Engineer: The target is a DUF192 domain-containing protein from Halocatena, possibly just one domain of it: MRIVHESGQVLARDVEVADRTSIFGQHPSVMGRRSIPEAYALAVRFDDQQPRTVRTPLVFMSLDVCWVCDGIVEAMTTLRPLVGHGSAVADTVLEFPAGTLDDNGVTTDDRIELRTPV

The starting antibody Fv is: VH: QVQLVQSGGEVKKPGASVKVSCKASGYTTTLPYVSWVRQAPGQGLEWMGWINAVYGKTKYAQKVQGRVSMTIDTHTSTANMELRSLRSDDTAVYYCAKDNPYPQGGQYLAAISVWGQGTTVTVSS VL: DVVMTQSPLSLPVTLGQPASISCRSSQSLLYNDGNNLLSWFQQRPGQSPRRLIYKASKRQSGVPDRFSGSGSGTDFTLKISRVEAEDVGVYYCMQNLEAPHTFGGGTKVEIK

Folding the sequences together gives this model.
């Protein structure tokens, strides 16, 4: 699975898909880490569009985060290690290594797609 | 991509009300946050208020507090703004705008991004 | 309320020359995450505004790279490196640090 921006740029090629975060506002796969691979993303997919809070407890690096509704980036930010938090309405939350969004020219209102390999 | 299409212009008398509608079209049906901004003839932009469709929460500029109501129907992606007790200084072009929320700023920090075409409201006797 | 002051009010520019628009806020727009909560909009004659820049320096997708934003705290600048005929219009800054969100008075860019 890949995450692809409307420009055709691939934002991630190693995508972990989850359906929830913990009660602490983060998925365990990124907790306890000081880095994640450049090609990695966590995609948390939900059945509905609701406020989704992301926090960085025990996350020892910055994370780029996108809040996505119907494939459109509604909000994005970079969360600080340990004390980061952010919330916006989303049906999908994407988490990347810090710098991923800027390096690929991603801005709000852009379209992003989770694409399975052919 | 996302387009906001507003209702047509209106001429009103002082003391009347006006309702301006704003519908999202194109690829998305999601309109979770909307701001309303007005522009009097030959003047700059004035923010009137904001609505969060998920919670139905509103924040109005003090100048229009008590005279304005904002709603969003999320099923039709249609926002409505009603301004009551119109005065001649309410003559303006009224814009709806899609907001991008600021994730670290709570429900009130939003950055206006996509604007509707505007609705001219003229208040004259 | 945060007062936003733009200068100049009118900016006649020769095609192909640079343009610079200043925006000053009555209080710091620096948020606790290190971002400056300031946006720039362009309003072409007879059109609705369009967002050019957000977070002081982030260019919106589809905006030409001749547009750039800079500044921090209370002083911000929008630059057009080479003015084109399509750049005629009124430019507004806006703070989104606190409600009511407030706009600068506008800067009218004209070709002389």
């Amino acid at each position: 699975m890949r995450i692809v921006h409307e420009s055709g740029q691939v934002l991630a090629r190693d995508v972990e898909v989850a359906d929830r975060t913990s009660i602490f506002g983060q998925h365990p796969s990124v907790m306890g880490r000081r880095s994640i691979p450049e090609a990695y993303a966590l995609a948390v997919r939900f059945d509905d569009q609701q406020p989704r809070t992301v926090r960085t407890p025990l996350v020892f690096m910055s994370l780029d985060v996108c809040w996505v509704c119907d494939g459109i980036v509604e909000a994005m930010t970079t969360l600080r290690p340990l004390v980061g938090h952010g919330s916006a309405v989303a049906d999908t939350v994407l988490e990347f290594p810090a710098g991923t969004l800027d390096d690929n020219g991603v801005t709000t209102d852009d379209r992003i797609e989770l694409r399975t390999p052919v | 991509q996302v387009q906001l299409v507003q209702s047509g212009g209106e001429v009103k008398k002082p003391g009347a009300s006006v309702k301006v509608s704003c519908k999202a079209s194109g690829y998305t049906t999601t309109l979770p946050y909307v701001s309303w901004v007005r522009q009097a003839p030959g003047q700059g932009l004035e923010w009137m208020g904001w609505i969060n469709a998920v919670y139905g929460k509103t924040k109005y500029a003090q100048k229009v507090q008590g005279r304005v109501s904002m709603t969003i129907d999320t099923h039709t992606s249609t926002a409505n703004m009603e301004l009551r007790s119109l005065r001649s200084d309410d003559t303006a072009v009224y814009y709806c705008a899609k907001d991008n929320p600021y994730p670290q700023g709570g429900q009130y920090l939003a950055a206006i991004s996509v604007w509707g075409q505007g609705t001219t409201v003229t208040v004259s006797s | 309320d945060v007062v936003m002051t733009q200068s100049p009010l009118s900016l006649p520019v020769t095609l192909g020359q640079p343009a610079s628009i200043s925006c000053r806020s009555s209080q710091s727009l620096l948020y606790n995450d290190g971002n400056n909560l300031l946006s720039w909009f362009q309003q072409r004659p007879g059109q609705s505004p369009r967002r050019l820049i957000y977070k002081a320096s982030k260019r919106q997708s589809g905006v030409p790279d001749r547009f750039s934003g800079s500044g921090s705290g209370t002083d911000f600048t929008l630059k057009i490196s080479r003015v084109e005929a399509e750049d005629v219009g009124v430019y507004y800054c806006m703070q989104n640090l606190e409600a009511p969100h407030t706009f600068g008075g506008g800067t009218k860019v004209e070709i002389k």

Where do they meet?

Analyst: The site spans target strands carrying Trp67, Glu74, Thr77 and Val89, and an acidic, threonine-rich stretch from Asp102 to Asp110. All structures and binding changes here are computed predictions, not observations. Numbering is sequential along each chain. Binder residues are marked VH or VL, and unmarked ones belong to the target.

Engineer: The first step is VH Pro103Phe. This CDR-H3 proline rests against Trp67, Ala75, Thr77 and Gly86, with a backbone-to-backbone hydrogen bond to Ser87. Would phenylalanine hold the target more firmly?

Analyst: No, far less firmly in the prediction. No reliable bound arrangement emerges. Proline is compact and restricts the backbone, so it probably both fits this patch and shapes the loop. The starting design remains the baseline.

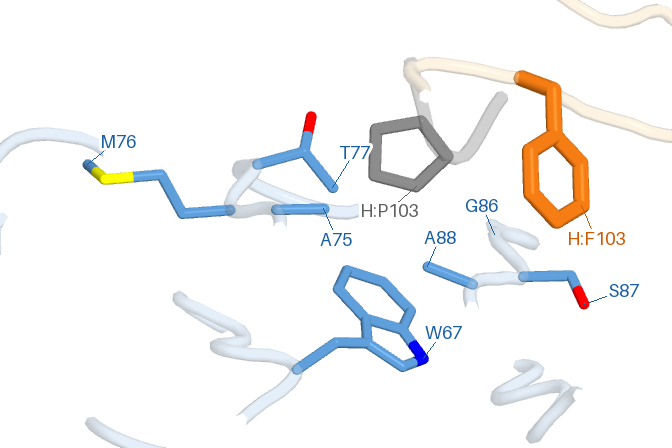
VH Pro103Phe overlaid on the baseline pose near Trp67, Thr77 and Ser87, with the old side chain gray, the new one orange and target residues blue. Only one of the repeated predictions is pictured each time, with dashes for its possible hydrogen bonds; the text goes by what most predictions agree on, which may be fewer bonds.

Engineer: Suppose VH Tyr27Glu + VH Ser113Asp are present. The tyrosine grazes Arg111, and the serine hydrogen-bonds to Asp109. Is this a poorer binder?

Analyst: Yes, a far poorer one is predicted, with no dependable placement on the target. A carboxylate beside Asp109 could be repelled, but the two mutations' effects can't be separated.

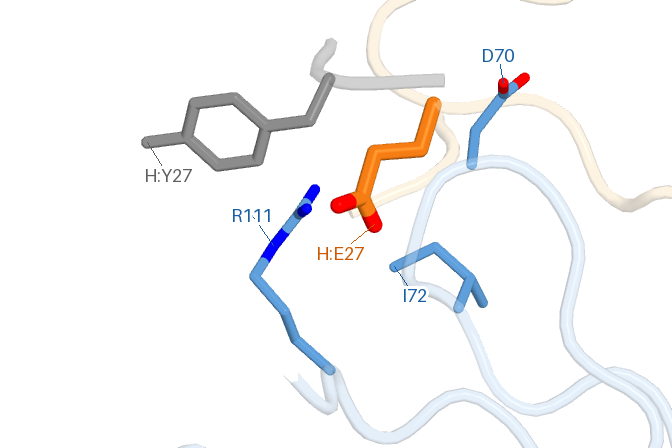
VH Tyr27Glu overlaid on the baseline pose near Asp70, Ile72 and Arg111.

Engineer: Say whether VH Pro103Ile + VL Lys55Ile hurts or helps. The proline sits on the Trp67 patch, while the lysine only brushes Met76 and Thr77.

Analyst: It hurts predicted binding badly, leaving the complex uncertain. Isoleucine is hydrophobic but lacks proline's ring, which fits the loop-shape explanation. The VL mutation may also contribute.

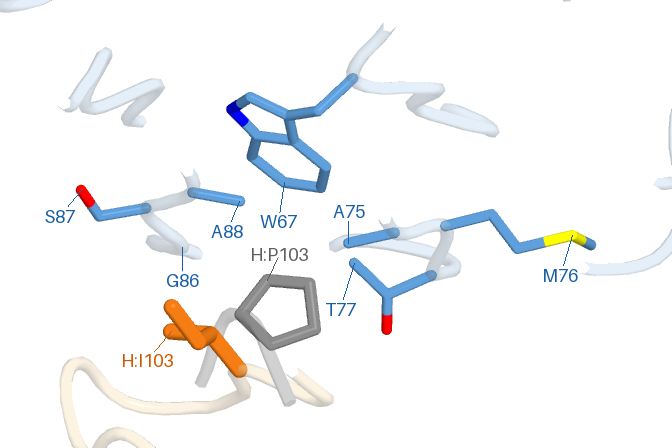
VH Pro103Ile beside Trp67, Ala75, Thr77 and Ser87.

Engineer: VH Val114 has only a glancing contact with Asp109. Would VH Val114Asn give a firmer hold?

Analyst: No, the computed hold is much weaker, and the binder finds no clear position. So light a contact doesn't explain that. The valine may support the base of CDR-H3.

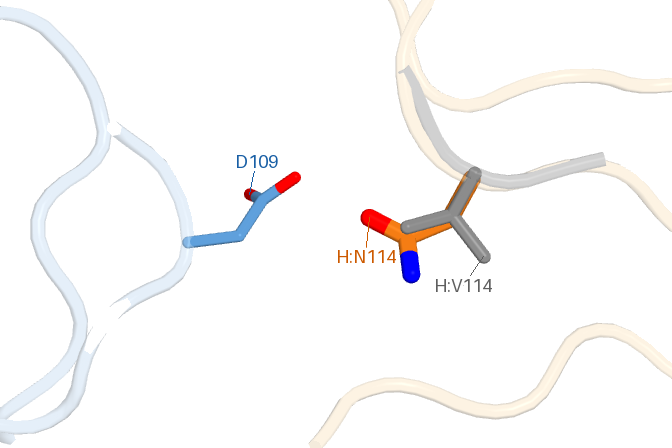
VH Val114Asn overlaid on the baseline pose near Asp109.

Engineer: Suppose VH Lys98Leu replaces the lysine that forms salt bridges with Glu74 and Asp109. Does the binder become poorer?

Analyst: Yes, far poorer by prediction, with no trustworthy docking. Leucine offers those carboxylates neither charge nor hydrogen bonds, so it likely leaves them without a partner.

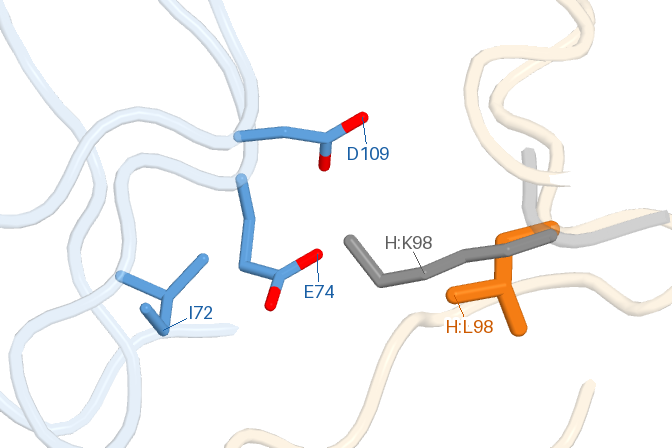
VH Lys98Leu overlaid on the baseline pose near Glu74 and Asp109.

Engineer: Does VH Asn100His hurt or help? The asparagine lies against Thr108 and hydrogen-bonds to it, to Asp109 and to the Glu74 backbone.

Analyst: It hurts predicted binding, though less severely. Histidine keeps the bonds to Asp109 and the Glu74 backbone and presses against all these residues, but loses the hydrogen bond to Thr108. The smaller amide seems to fit this polar network better.

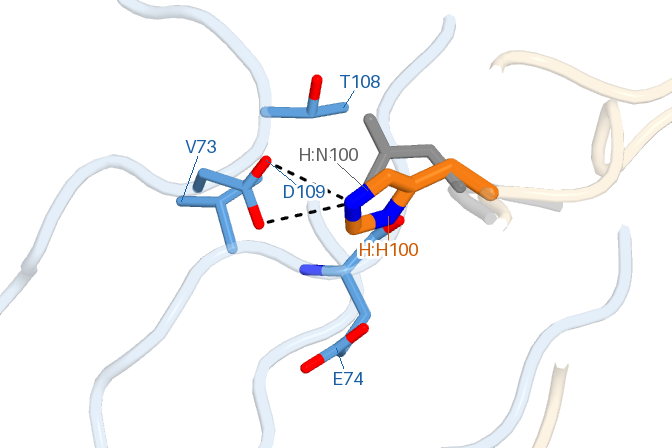
VH Asn100His among Glu74, Thr108 and Asp109.

Engineer: VL Gln60 hydrogen-bonds to the Thr108 backbone. With VL Gln60Asp, would the binder hold on more firmly?

Analyst: No, it is expected to hold far less firmly, and its placement is unresolved. Aspartate is shorter, cannot donate a side-chain hydrogen bond and brings negative charge near Asp109. Any of these could matter.

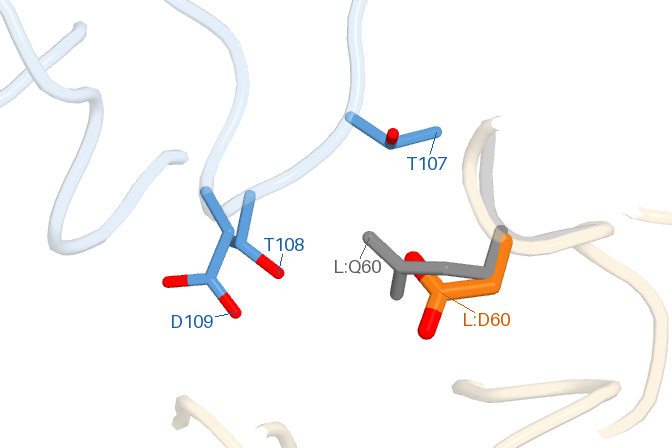
VL Gln60Asp overlaid on the baseline pose near Thr107, Thr108 and Asp109.

Engineer: Suppose we have VH Tyr27Asn + VH Tyr55Gln. The first tyrosine skims Arg111, and the second leans on Pro51. Is binding poorer?

Analyst: Yes, much poorer in the model, which settles on no convincing complex. Aromatic rings stack well against proline, so losing that surface may matter, but neither mutation appears alone.

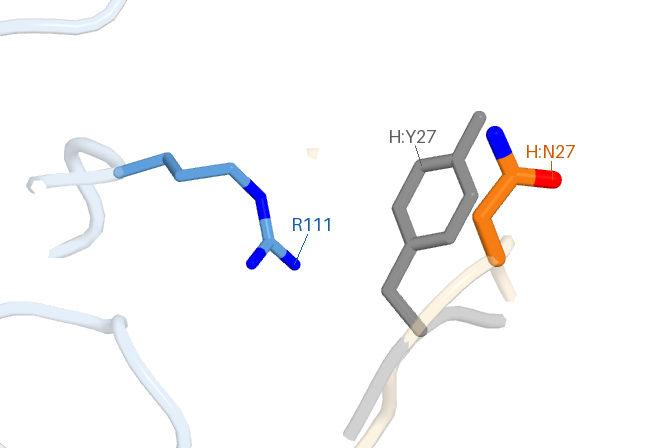
VH Tyr27Asn near Arg111.

Engineer: VL Asn32, in CDR-L1, just reaches Arg80. Say whether VL Asn32Asp hurts or helps.

Analyst: It helps predicted binding and becomes the baseline. The aspartate makes no lasting target contact, while elsewhere VH Tyr27 settles against Ile72. Longer-range attraction to Arg80 is conceivable, but the contacts don't establish a cause.

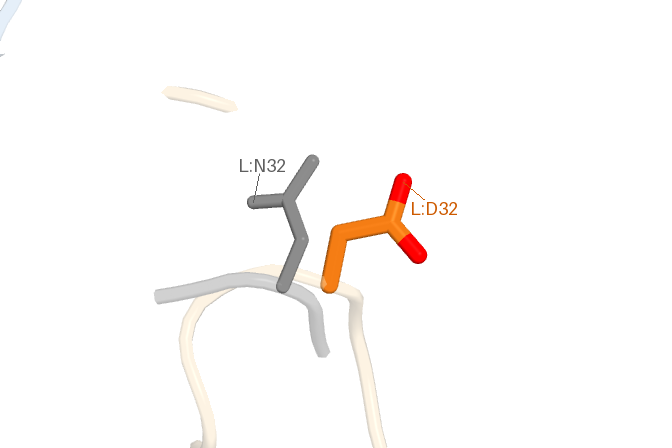
VL Asn32Asp, with no target residue close enough to draw.

Engineer: Would VH Lys98Thr, at the lysine bridging Glu74 and Asp109, make the hold firmer?

Analyst: No, the predicted hold is far weaker, without a credible bound position. Polar threonine fares as hydrophobic leucine does, suggesting that this spot needs lysine's reach and positive charge.

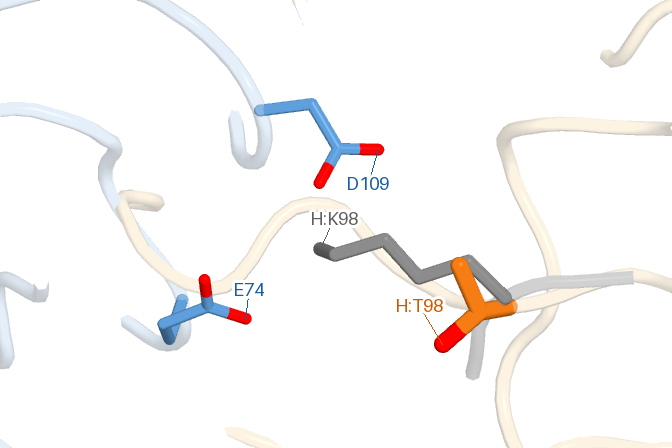
VH Lys98Thr overlaid on the baseline pose near Glu74 and Asp109.

Engineer: Suppose VL Ser61Glu is present. The serine hydrogen-bonds to Thr107, Asp110 and the Gly105 backbone. Is the binder poorer?

Analyst: Yes, the prediction is far poorer, and the arrangement of the complex is doubtful. A small hydroxyl probably suits this close approach, whereas glutamate adds bulk and a like charge beside Asp110.

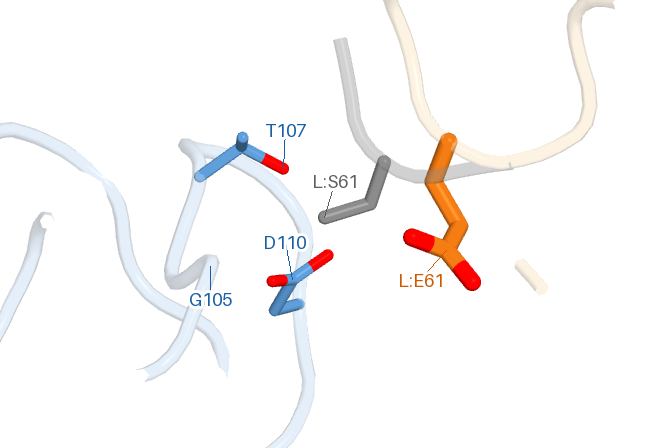
VL Ser61Glu beside Gly105, Thr107 and Asp110.

Engineer: VH Pro32, in CDR-H1, has no consistent contact with the target. Does VH Pro32Phe hurt or help?

Analyst: It helps in the prediction and joins the baseline. The ring reaches Val89, and the added hydrophobic contact plausibly outweighs two losses: VH Tyr55 against Pro51, and a backbone hydrogen bond from VH Thr29 to Asp70.

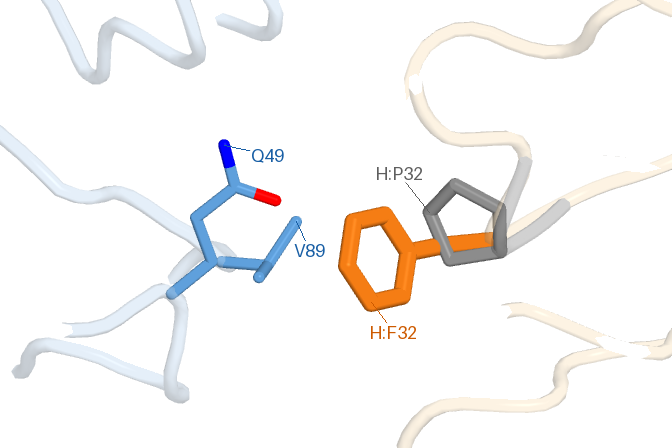
VH Pro32Phe near Gln49 and Val89.

Engineer: VH Thr29 now only grazes Asp70, and VH Ser113 hydrogen-bonds to Asp109. Would VH Thr29Pro + VH Ser113Asn hold the target more firmly?

Analyst: Yes, a firmer hold is predicted, and both enter the baseline. The proline nestles against Cys69 and Ile72. The asparagine keeps the Asp109 bond and adds one to the Thr108 backbone. VH Val2 and VH Val114 also close on Asp109, while VH Thr30 loses its bond to Gln49. Nonpolar packing and a longer, neutral hydrogen-bonding group could each help, so neither gets sole credit.

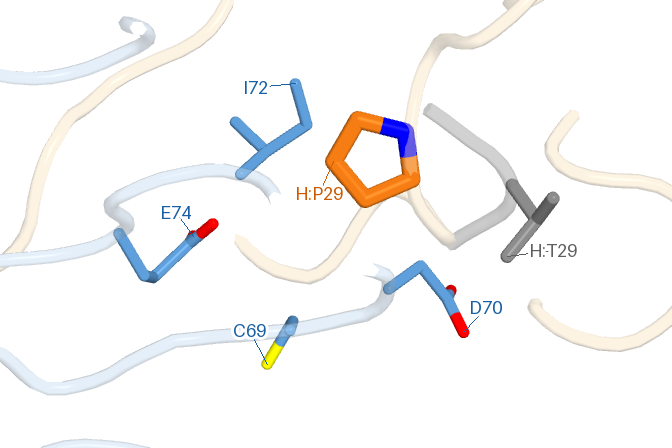
VH Thr29Pro near Cys69, Asp70 and Ile72.

Engineer: Suppose VH Leu109His replaces a CDR-H3 leucine with no regular target contact. Does binding become poorer?

Analyst: No, it is predicted to be about as good as before. Histidine doesn't engage the target either, which probably explains the tolerance. The baseline keeps leucine.

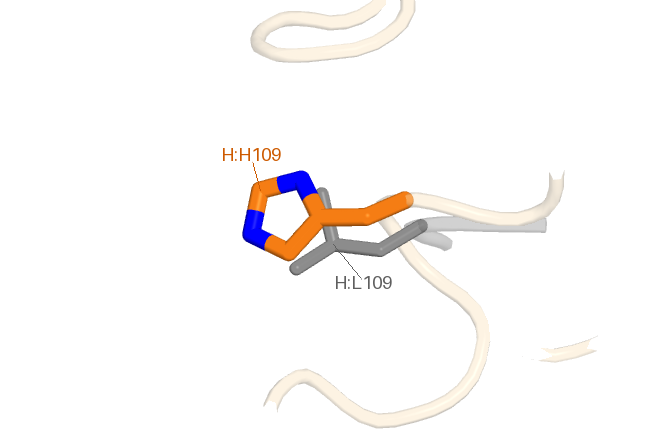
VH Leu109His, with no target residue within drawing range.

Engineer: Say whether VH Tyr55Arg + VL Ser61Asn hurts or helps. In this baseline the tyrosine again touches Pro51, and the serine lies against Thr107, hydrogen-bonding to it and to Asp110.

Analyst: It hurts computed binding greatly. The arginine has no stable contact, and the asparagine still touches Thr107 but loses the hydrogen bonds. Elsewhere VH Thr30 regains its Gln49 bond and VH Tyr33 meets Glu74, evidently without compensating. Either mutation could be responsible, though both replacements for VL Ser61 are larger than serine, consistent with a tight space.

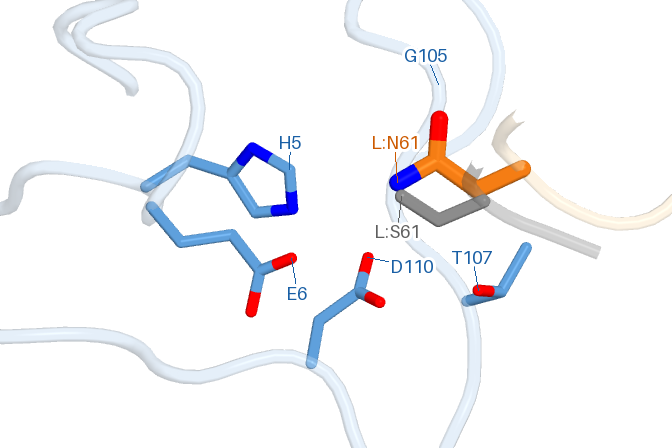
VL Ser61Asn near Gly105, Thr107 and Asp110.

Engineer: VH Lys57, in CDR-H2, makes no sustained target contact. Would VH Lys57Glu give a firmer hold?

Analyst: No, the modelled hold is about as firm as before. Glutamate also stays clear of the target. Elsewhere VH Tyr27 engages Ile72 and the Asp70 backbone, and VH Thr30 bonds to Gln49, while VH Val2 leaves Asp109 and VH Pro29 leaves Cys69. Charge seems to matter little at this position, and the baseline keeps lysine.

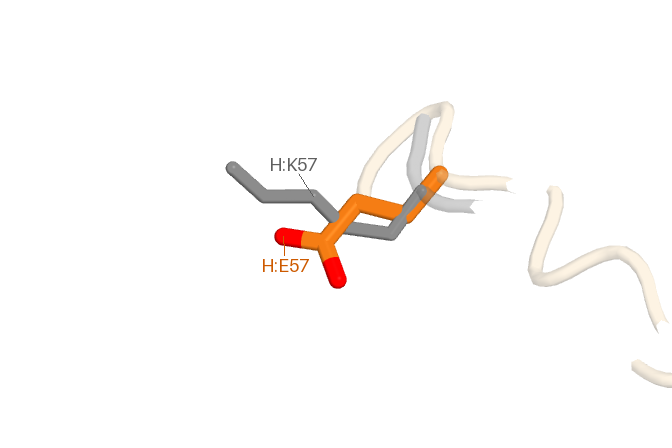
VH Lys57Glu, with no target residue near enough to show.

Engineer: Suppose VH Pro103Ser + VL Tyr54His are present. The proline covers the Trp67 patch, and the framework tyrosine rests on Thr107 while hydrogen-bonding to the Thr108 backbone. Is this a poorer binder?

Analyst: Yes, far poorer in the prediction, with no well-defined complex. Serine lacks proline's rigidity and nonpolar surface, and histidine lacks tyrosine's reach. Either loss could account for it.

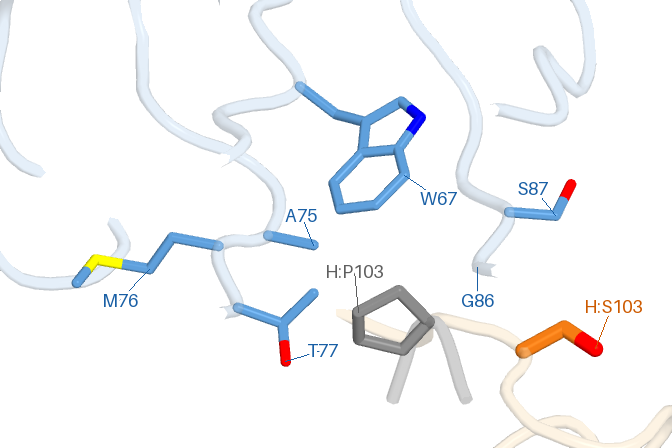
VH Pro103Ser beside Trp67, Ala75, Thr77 and Ser87.

Engineer: Which design comes out best overall?

Analyst: The one carrying VH Thr29Pro + VH Pro32Phe + VH Ser113Asn + VL Asn32Asp. It is predicted to bind far better than the start, with a confidently modelled interface.

Its sequence is: VH: QVQLVQSGGEVKKPGASVKVSCKASGYTPTLFYVSWVRQAPGQGLEWMGWINAVYGKTKYAQKVQGRVSMTIDTHTSTANMELRSLRSDDTAVYYCAKDNPYPQGGQYLAAINVWGQGTTVTVSS VL: DVVMTQSPLSLPVTLGQPASISCRSSQSLLYDDGNNLLSWFQQRPGQSPRRLIYKASKRQSGVPDRFSGSGSGTDFTLKISRVEAEDVGVYYCMQNLEAPHTFGGGTKVEIK

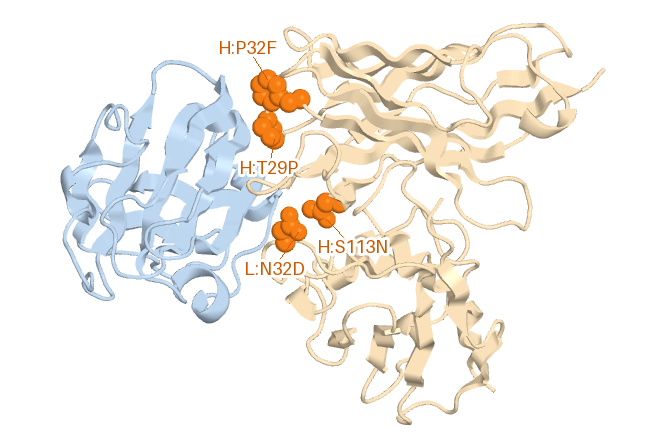
The final complex, with the target pale blue, the binder pale orange and side chains that differ from the start as orange spheres.

Engineer: So what does this target want from a binder?

Analyst: The predictions favor a positive charge and neutral hydrogen-bonding groups facing its acidic stretch. VH Lys98 pairs with Glu74 and Asp109, and the amides of VH Asn100 and VH Asn113 meet Thr108 and Asp109. VL Tyr54, VL Gln60 and the small VL Ser61 line Thr107 and Thr108, supported by VL Arg51 at Thr108 and VL Lys58 at Asp102.

On the strands, they favor shape and nonpolar contact: compact VH Pro103 by Trp67, aromatic VH Phe32 at Val89, VH Tyr55 at Pro51 and VH Pro29 at Cys69 and Ile72. Support for the last two comes from paired mutations.

They disfavor new carboxylates near Asp109 and Asp110, a neutral residue for VH Lys98, bulkier ones for VH Asn100 or VL Ser61, and replacing VH Pro103. Even the lightly contacting VH Val114 looks best left nonpolar.